Substitutions in a nanobody against a VapC family toxin

The target is a type II toxin-antitoxin system VapC family toxin from Cyanophyceae: MSHKKAYIDSGVLITAFQGIQSASIKAYQILNDENRQFASSRFVQLEVLPKATFNKQQEEIEFYETFFLAVNYWATDLEKIIQNAHEIAGTYGLAAMDALHVAAALQIRPLA

The starting nanobody, numbered sequentially along its chain: EVQLVESGGGLVQAGGSLRLSCVASGITLSTYHLAWYRQPPGNERDWVATIFFANTLYADSVKGRFTVSRDNAKNTLYLQMNSLEPEDTATYYCWDLGNDIWGQGTLVTVSS

Predicted starting complex, target first:
Amino acid sequence: MSHKKAYIDSGVLITAFQGIQSASIKAYQILNDENRQFASSRFVQLEVLPKATFNKQQEEIEFYETFFLAVNYWATDLEKIIQNAHEIAGTYGLAAMDALHVAAALQIRPLA
Amino acid sequence: EVQLVESGGGLVQAGGSLRLSCVASGITLSTYHLAWYRQPPGNERDWVATIFFANTLYADSVKGRFTVSRDNAKNTLYLQMNSLEPEDTATYYCWDLGNDIWGQGTLVTVSS
Repeated sequence: MSHKKAYIDSGVLITAFQGIQSASIKAYQILNDENRQFASSRFVQLEVLPKATFNKQQEEIEFYETFFLAVNYWATDLEKIIQNAHEIAGTYGLAAMDALHVAAALQIRPLA
Repeated sequence: EVQLVESGGGLVQAGGSLRLSCVASGITLSTYHLAWYRQPPGNERDWVATIFFANTLYADSVKGRFTVSRDNAKNTLYLQMNSLEPEDTATYYCWDLGNDIWGQGTLVTVSS
């Protein structure tokens, strides 16, 4: 069975760690799908790690760090992501972080 | 009583194999984050391997030689260690992040 790339955003990680309600069940299923390979960006790291660090949440930090260790595909061309996010935000009216995540996800692209 | 108990350590010659077990009692092993660490004599505790949801992750020094697995029916985490080297000599610990509990350790000694 072919593996599909999935860009995992901060919301999925935060919801999976909190481990409650129907939303966390879906986040858990996304992370536990053996047919998916994870993609991420340093923007996701910036959204989840500093807040957990400030709140002194060591188990939460370890959960996120383990996820980042499991990432197979990193969107790394940050200058291009920022350029594309400008165009995306201007075209679709997105907030800055949403546009950065969309641009990062497009850089990764699922394999057909 | 809630505890993790490691077993299977011992003395083995270089090139040999050992299988470590970590049995949980009083709790069920977490579904999403289980790890092996090791502490070489006189050194700090080093990460070895982790099960994170459907992924298995390994330190570079053990990739291809060690395999982490779990048996949910036996509430047990395993570490299969092949092609052992003297540098693998350490006390091996299991850790369950979700329950935040460590085992007591099992000593592995690899002779040259």

All structures and binding effects described here are computed predictions, not laboratory measurements.

1. Phe52Met replaces a CDR2 ring that rests on the target's Phe63, Thr66 and Phe67. Against the parent (the best design so far, here the starting one), it is predicted to leave a much poorer binder. No reliable pose emerges, so perhaps a flexible chain cannot stand in for a flat ring on this aromatic patch.

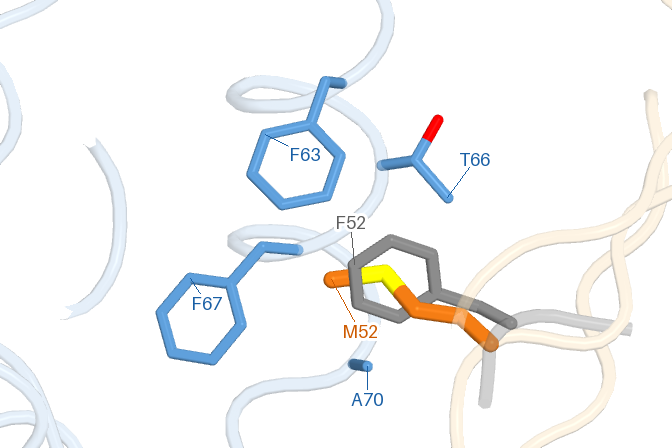
Phe52Met, with the old side chain gray, the new one orange, and target Phe63, Thr66, Phe67 and Ala70 blue. These views use one predicted model apiece and draw its polar contacts as dashes; the description keeps to bonds found in a majority of the models.

2. Leu97Phe enlarges a CDR3 residue lying against target Glu62. If it is introduced, the predicted verdict for binding is impairment. The ring reaches target Glu59, Glu62 and Phe63, but binder His33 loses its hydrogen bond to target Thr66, suggesting that the bulk disturbs the neighboring fit.

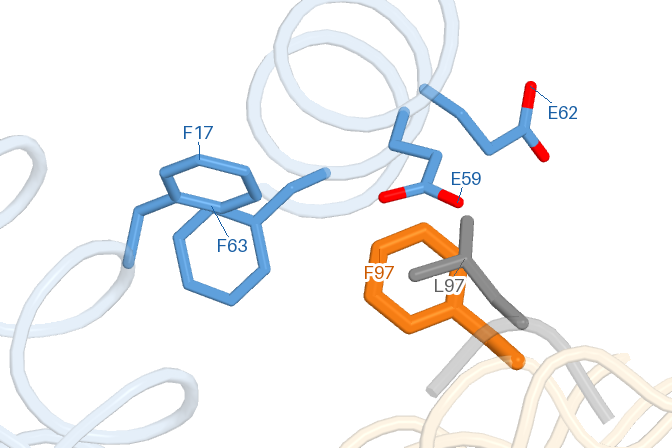
Leu97Phe with target Phe17, Glu59, Glu62 and Phe63.

3. Ala54Asp alters a CDR2 residue that touches target Asn32 and Glu34 and hydrogen-bonds to Asn32 through its backbone. With the parent as the baseline, it sharply lowers predicted affinity. The binder cannot be placed reliably, plausibly because the new carboxylate would sit beside the acidic target Glu34.

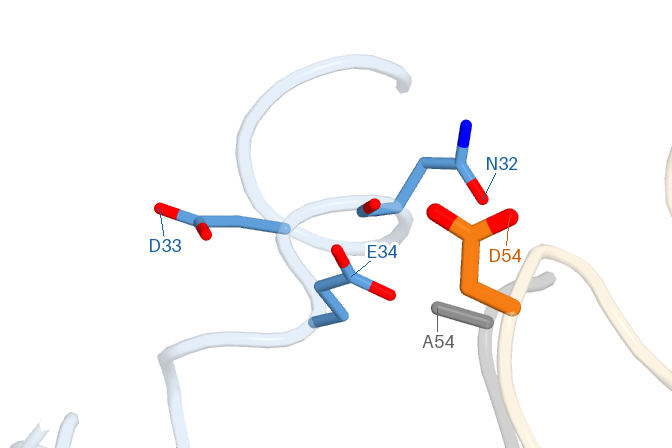
Ala54Asp overlaid on the parent's pose, with target Asn32, Asp33 and Glu34.

4. Phe53Tyr adds a hydroxyl to the CDR2 ring contacting target Tyr28, Leu31, Asn32 and Phe63. The prediction: likely a better binder than the parent. Tyrosine keeps the same partners, so the contacts do not explain the gain, though a hydroxyl may suit a partly polar rim. This candidate becomes the parent.

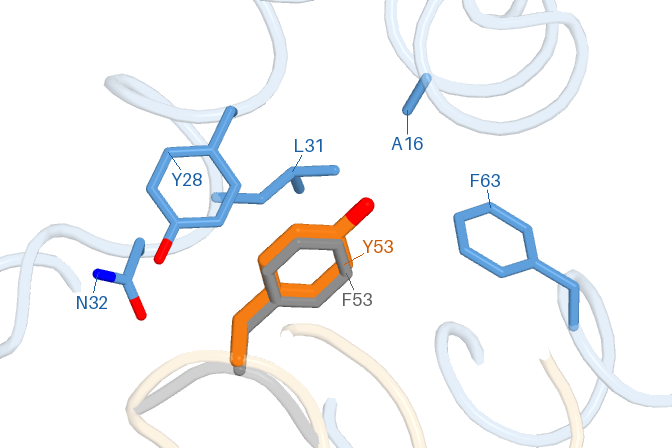
Phe53Tyr with target Tyr28, Leu31, Asn32 and Phe63.

5. Thr31Asp + Leu97Met changes a CDR1 residue grazing target Tyr28 and the leucine on target Glu62. The modelled complex is likely much looser than with the parent. The pose shifts, with Asp31 against target Tyr28 and Met97 against target Phe63. Either substitution could be responsible.

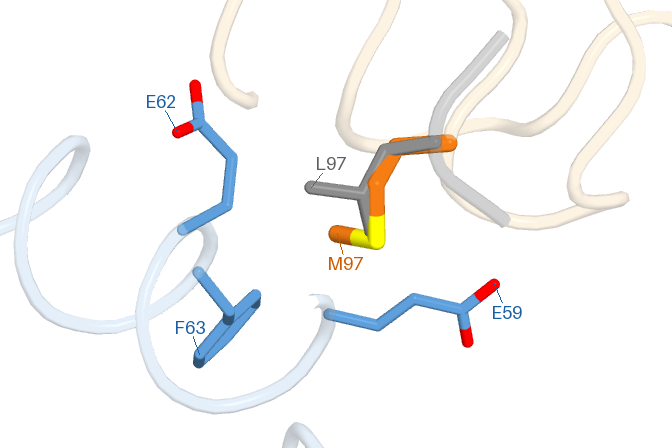
Leu97Met with target Glu59, Glu62 and Phe63.

6. Tyr32Ser + Phe52Gln replaces binder rings that both touch target Phe63, with Phe52 also covering target Thr66 and Phe67. As for this pair, the binder is expected to hold the target far more loosely. There is no dependable pose, probably because polar side chains leave the target's phenylalanines without their aromatic partners.

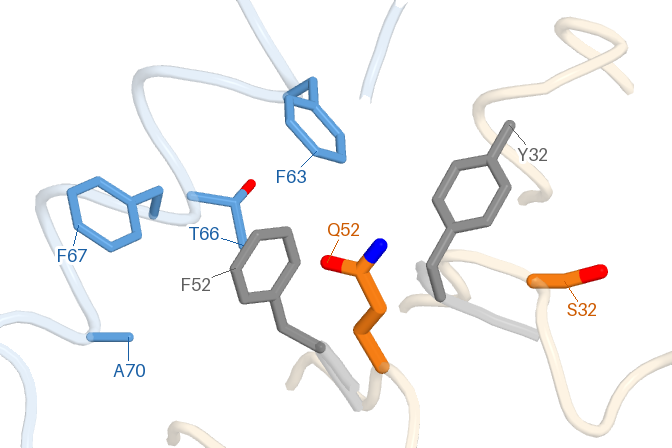
Tyr32Ser + Phe52Gln overlaid on the parent's pose, with target Phe63, Thr66 and Phe67.

7. Ala54Ser adds a hydroxyl to the alanine beside target Asn32 and Glu34. Against the parent, it is predicted to give a far poorer binder. The docking is uncertain. Since neutral serine fails as aspartate does, charge cannot be the whole story, and the site may tolerate little extra size or polarity.

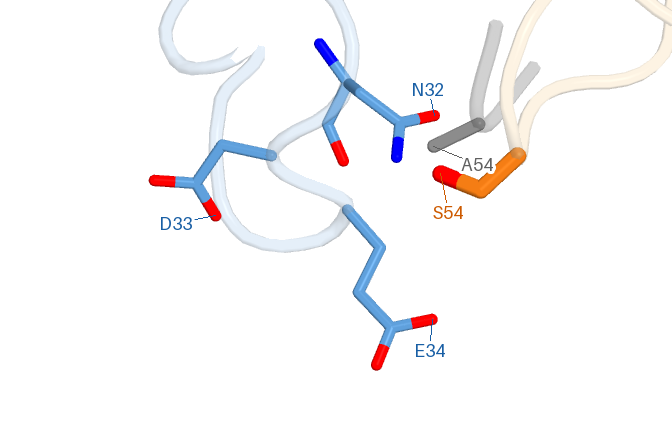
Ala54Ser overlaid on the parent's pose, with target Asn32, Asp33 and Glu34.

8. His33Ser shortens the CDR1 residue that leans on and hydrogen-bonds to target Thr66. If it is introduced, the computed verdict is severe impairment. No trustworthy pose results. Serine can form hydrogen bonds too, but is probably too short to reach the threonine or fill the ring's space.

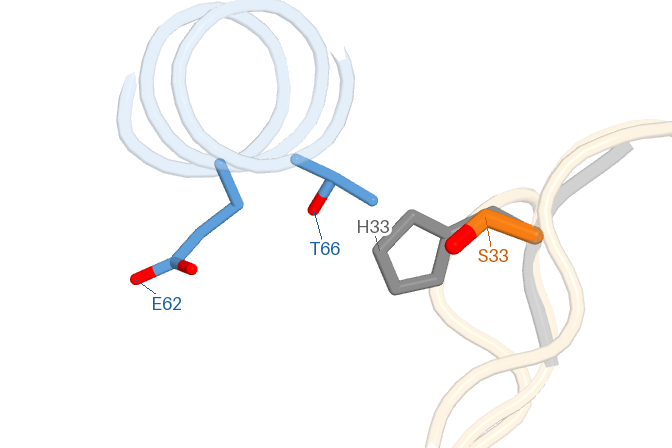
His33Ser overlaid on the parent's pose, with target Glu62 and Thr66.

9. Thr31Ser + Asn55Arg changes residues that only brush the target, Thr31 at its Tyr28 and CDR2's Asn55 at its Leu31 and Phe38. Relative to the parent, the pair raises predicted affinity. Arg55 hydrogen-bonds to the target backbone at Leu31, Asp33 and Arg36 and lies against target Phe38. Ser31 settles on target Tyr28, and the binder's framework Tyr37 gains a hydrogen bond to target Glu62. Arginine's reach plausibly suits the free carbonyls where a helix ends, although neither substitution is tested alone. Both carry forward.

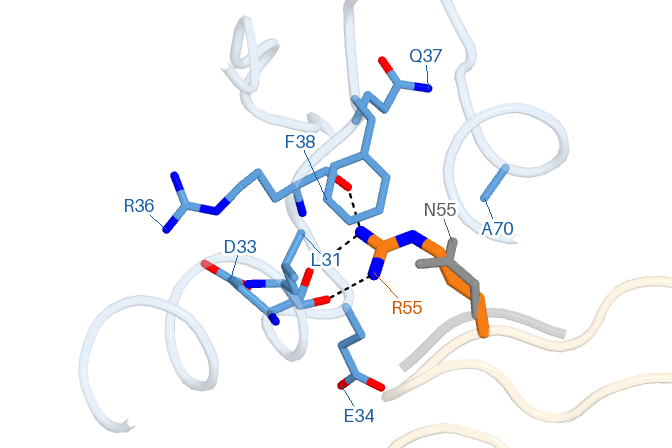
Asn55Arg with target Leu31, Asp33, Arg36 and Phe38.

10. Tyr53Met + Leu57Phe swaps the ring on target Tyr28, Leu31, Asn32 and Phe63, along with the CDR2 leucine on target Leu69 and Ala70. The prediction: likely a much poorer binder than the parent. Without a reliable pose, the lost ring at 53 and crowding at 57 both remain possible causes.

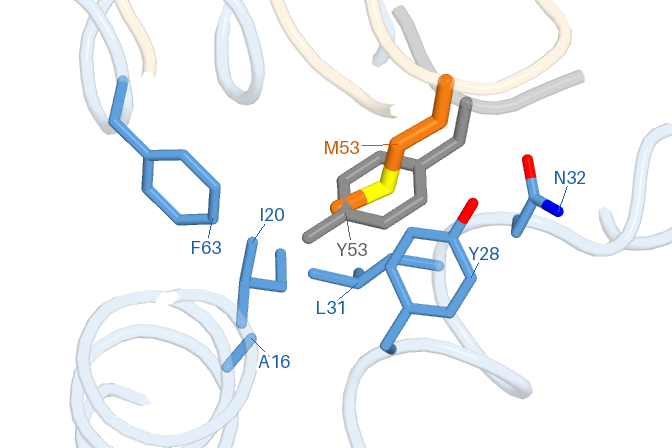
Tyr53Met with target Tyr28, Leu31, Asn32 and Phe63.

11. Leu57Lys + Asp100Glu changes the leucine on target Leu69 and Ala70 and a CDR3 acid touching the similarly charged target Glu59. The modelled complex is likely looser than with the parent. Lys57 keeps those partners and hydrogen-bonds to the backbone of target Leu69, while binder Trp95 gains a hydrogen bond to target Glu62. These bonds may not repay the cost of placing a charge on a nonpolar patch, and Glu100 still faces target Glu59.

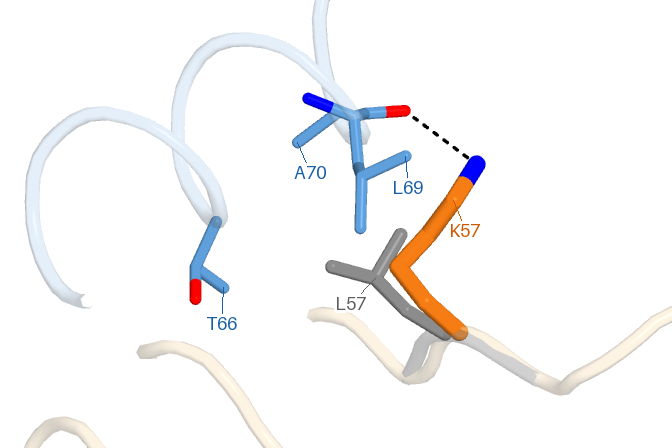
Leu57Lys with target Thr66, Leu69 and Ala70.

12. Arg55Ile + Leu57His replaces the arginine bonded to the target backbone and the leucine on target Leu69 and Ala70. As for this candidate, it is expected to bind far more loosely. Its placement is unresolved. Isoleucine's side chain cannot donate hydrogen bonds, which probably hurts, and histidine may be too polar for position 57.

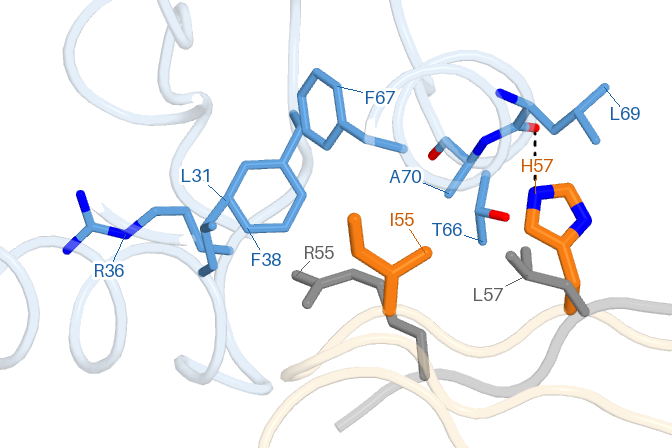
Arg55Ile + Leu57His with target Leu31, Arg36, Phe38, Leu69 and Ala70.

13. Asp100Lys reverses the charge next to target Glu59. Against the parent, it is predicted to make a better binder. Lys100 still touches that glutamate, and binder Trp95 trades its packing against target Glu62 for a hydrogen bond. No salt bridge appears, so relief of repulsion is the likely reason, something Glu100 could not offer. This candidate becomes the parent.

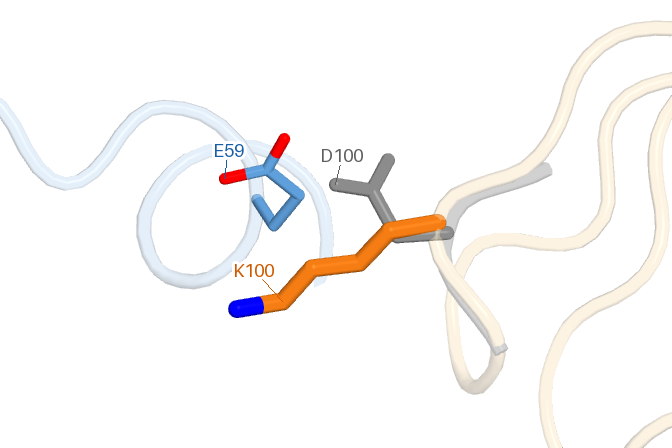
Asp100Lys with target Glu59.

14. Thr50Ile changes a CDR2 residue that scarcely reaches target Thr66. If it is introduced, the predicted verdict is essentially no change. Ile50 now rests on that threonine, and binder Trp95 regains its packing against target Glu62, but these contacts apparently add little. The parent stays.

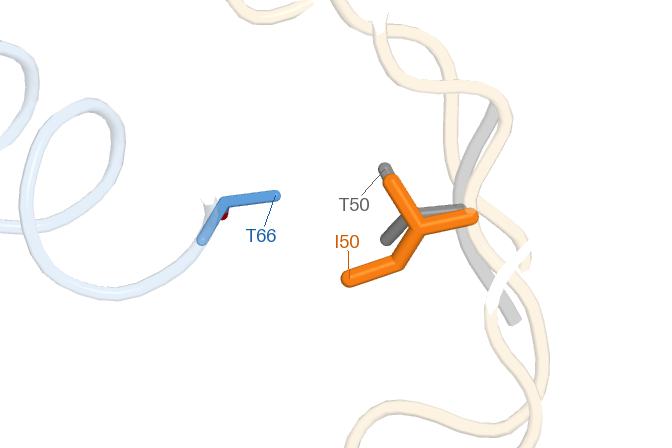
Thr50Ile with target Thr66.

15. Tyr53Val + Trp95His shrinks the residue on target Tyr28, Leu31, Asn32 and Phe63, plus the CDR3 tryptophan that touches target Glu59 and hydrogen-bonds to target Glu62. With the parent as the baseline, predicted affinity falls steeply. Val53 retains only target Leu31 and Asn32, and His95 hardly meets target Glu62. Binder Tyr32 and Leu97 pick up target Tyr28 and Phe63 respectively, seemingly too little to replace the large rings.

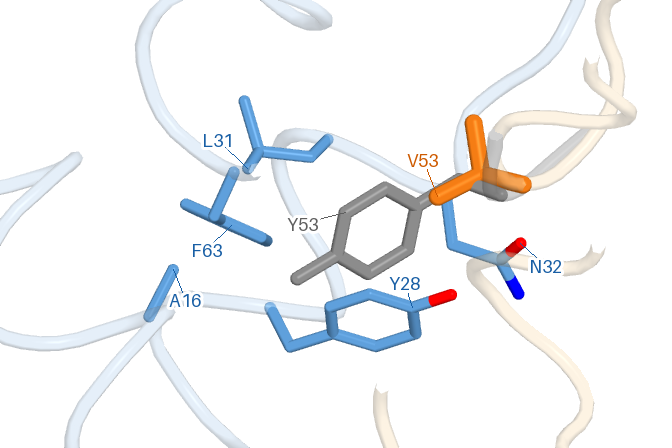
Tyr53Val with target Tyr28, Leu31, Asn32 and Phe63.

16. Leu97Asn puts an amide in place of the leucine now lying against target Glu59 and Glu62. The prediction: likely a poorer binder than the parent. Asn97 touches target Glu59 and hydrogen-bonds to its backbone but leaves target Glu62. Taken with the phenylalanine and methionine candidates, this suggests that leucine's shape matters as well as its hydrophobicity.

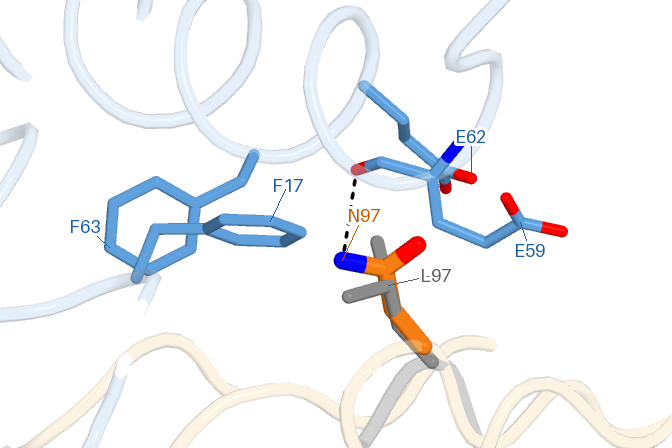
Leu97Asn with target Phe17, Glu59, Glu62 and Phe63.

17. Phe52His puts a smaller, polar ring at the position covering target Phe63, Thr66 and Phe67. The modelled complex is likely much looser than with the parent. His52 finds no lasting contact and the pose shifts. Binder Tyr53 leaves target Tyr28 and binder Ala54 loses target Asn32, although binder Tyr32 and His33 gain contacts. Phe52 therefore seems to seat the whole CDR2 loop.

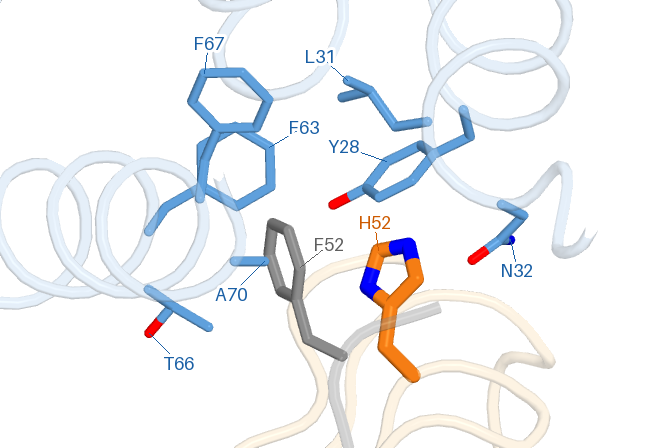
Phe52His with target Tyr28, Asn32, Phe63, Thr66 and Phe67.

18. Phe52Leu + Leu57Gly replaces the ring on target Phe63, Thr66 and Phe67 and removes the side chain on target Leu69 and Ala70. As for this pair, binding is expected to be far looser. No convincing pose forms, plausibly because too much hydrophobic cover along the target helix is gone, though the two effects cannot be separated.

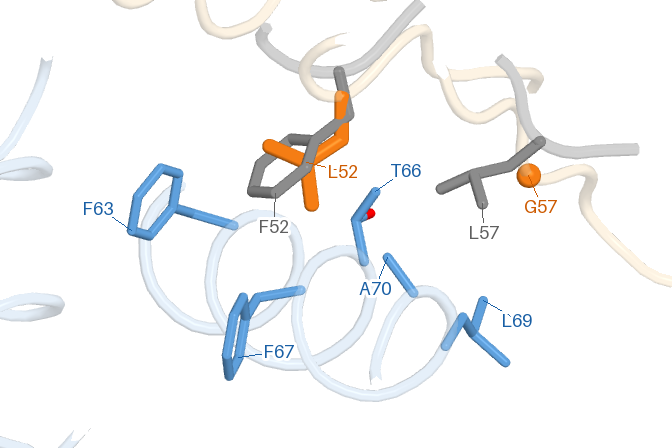
Phe52Leu + Leu57Gly with target Phe63, Thr66, Phe67, Leu69 and Ala70.

The best design overall is candidate 13, carrying Thr31Ser + Phe53Tyr + Asn55Arg + Asp100Lys. It is predicted to bind far better than the starting nanobody, through a confidently modelled interface.

Its sequence is: EVQLVESGGGLVQAGGSLRLSCVASGITLSSYHLAWYRQPPGNERDWVATIFYARTLYADSVKGRFTVSRDNAKNTLYLQMNSLEPEDTATYYCWDLGNKIWGQGTLVTVSS

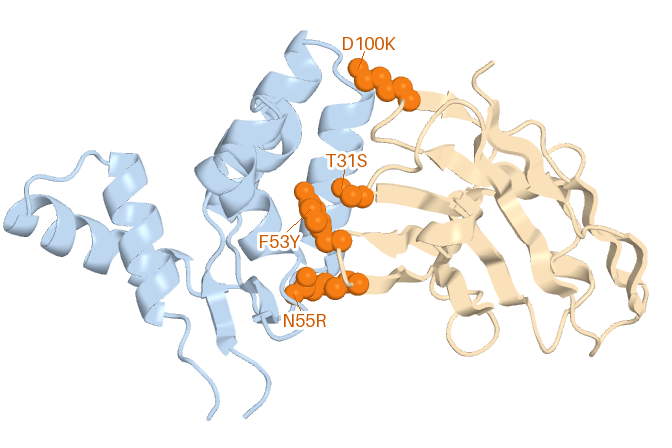
The final complex, with the target pale blue, the binder pale orange and the substituted side chains as orange spheres.

The predictions favor a binder that surrounds target Phe63 with aromatic rings at positions 32, 52 and 53. Phe52 has the strongest support, since every candidate replacing it fares far worse, and tyrosine is preferred over phenylalanine at 53. Nearby, they favor His33 for its hydrogen bond to target Thr66 and a small, nonpolar Ala54 against target Asn32 and Glu34. Leucine is the best of the residues tried at 97. Binder Leu57 on target Leu69 and Ala70, and binder Trp95 at target Glu62, also look worth keeping, though that evidence comes only from paired substitutions.

At the edges, the predictions favor Arg55 reaching the target backbone, introduced together with Ser31, and lysine at 100 beside target Glu59. They disfavor acids facing the target's glutamates, smaller replacements for the central rings, and polar side chains in place of the interface leucines. An added contact or hydrogen bond does not by itself improve predicted binding, particularly when it costs an existing one.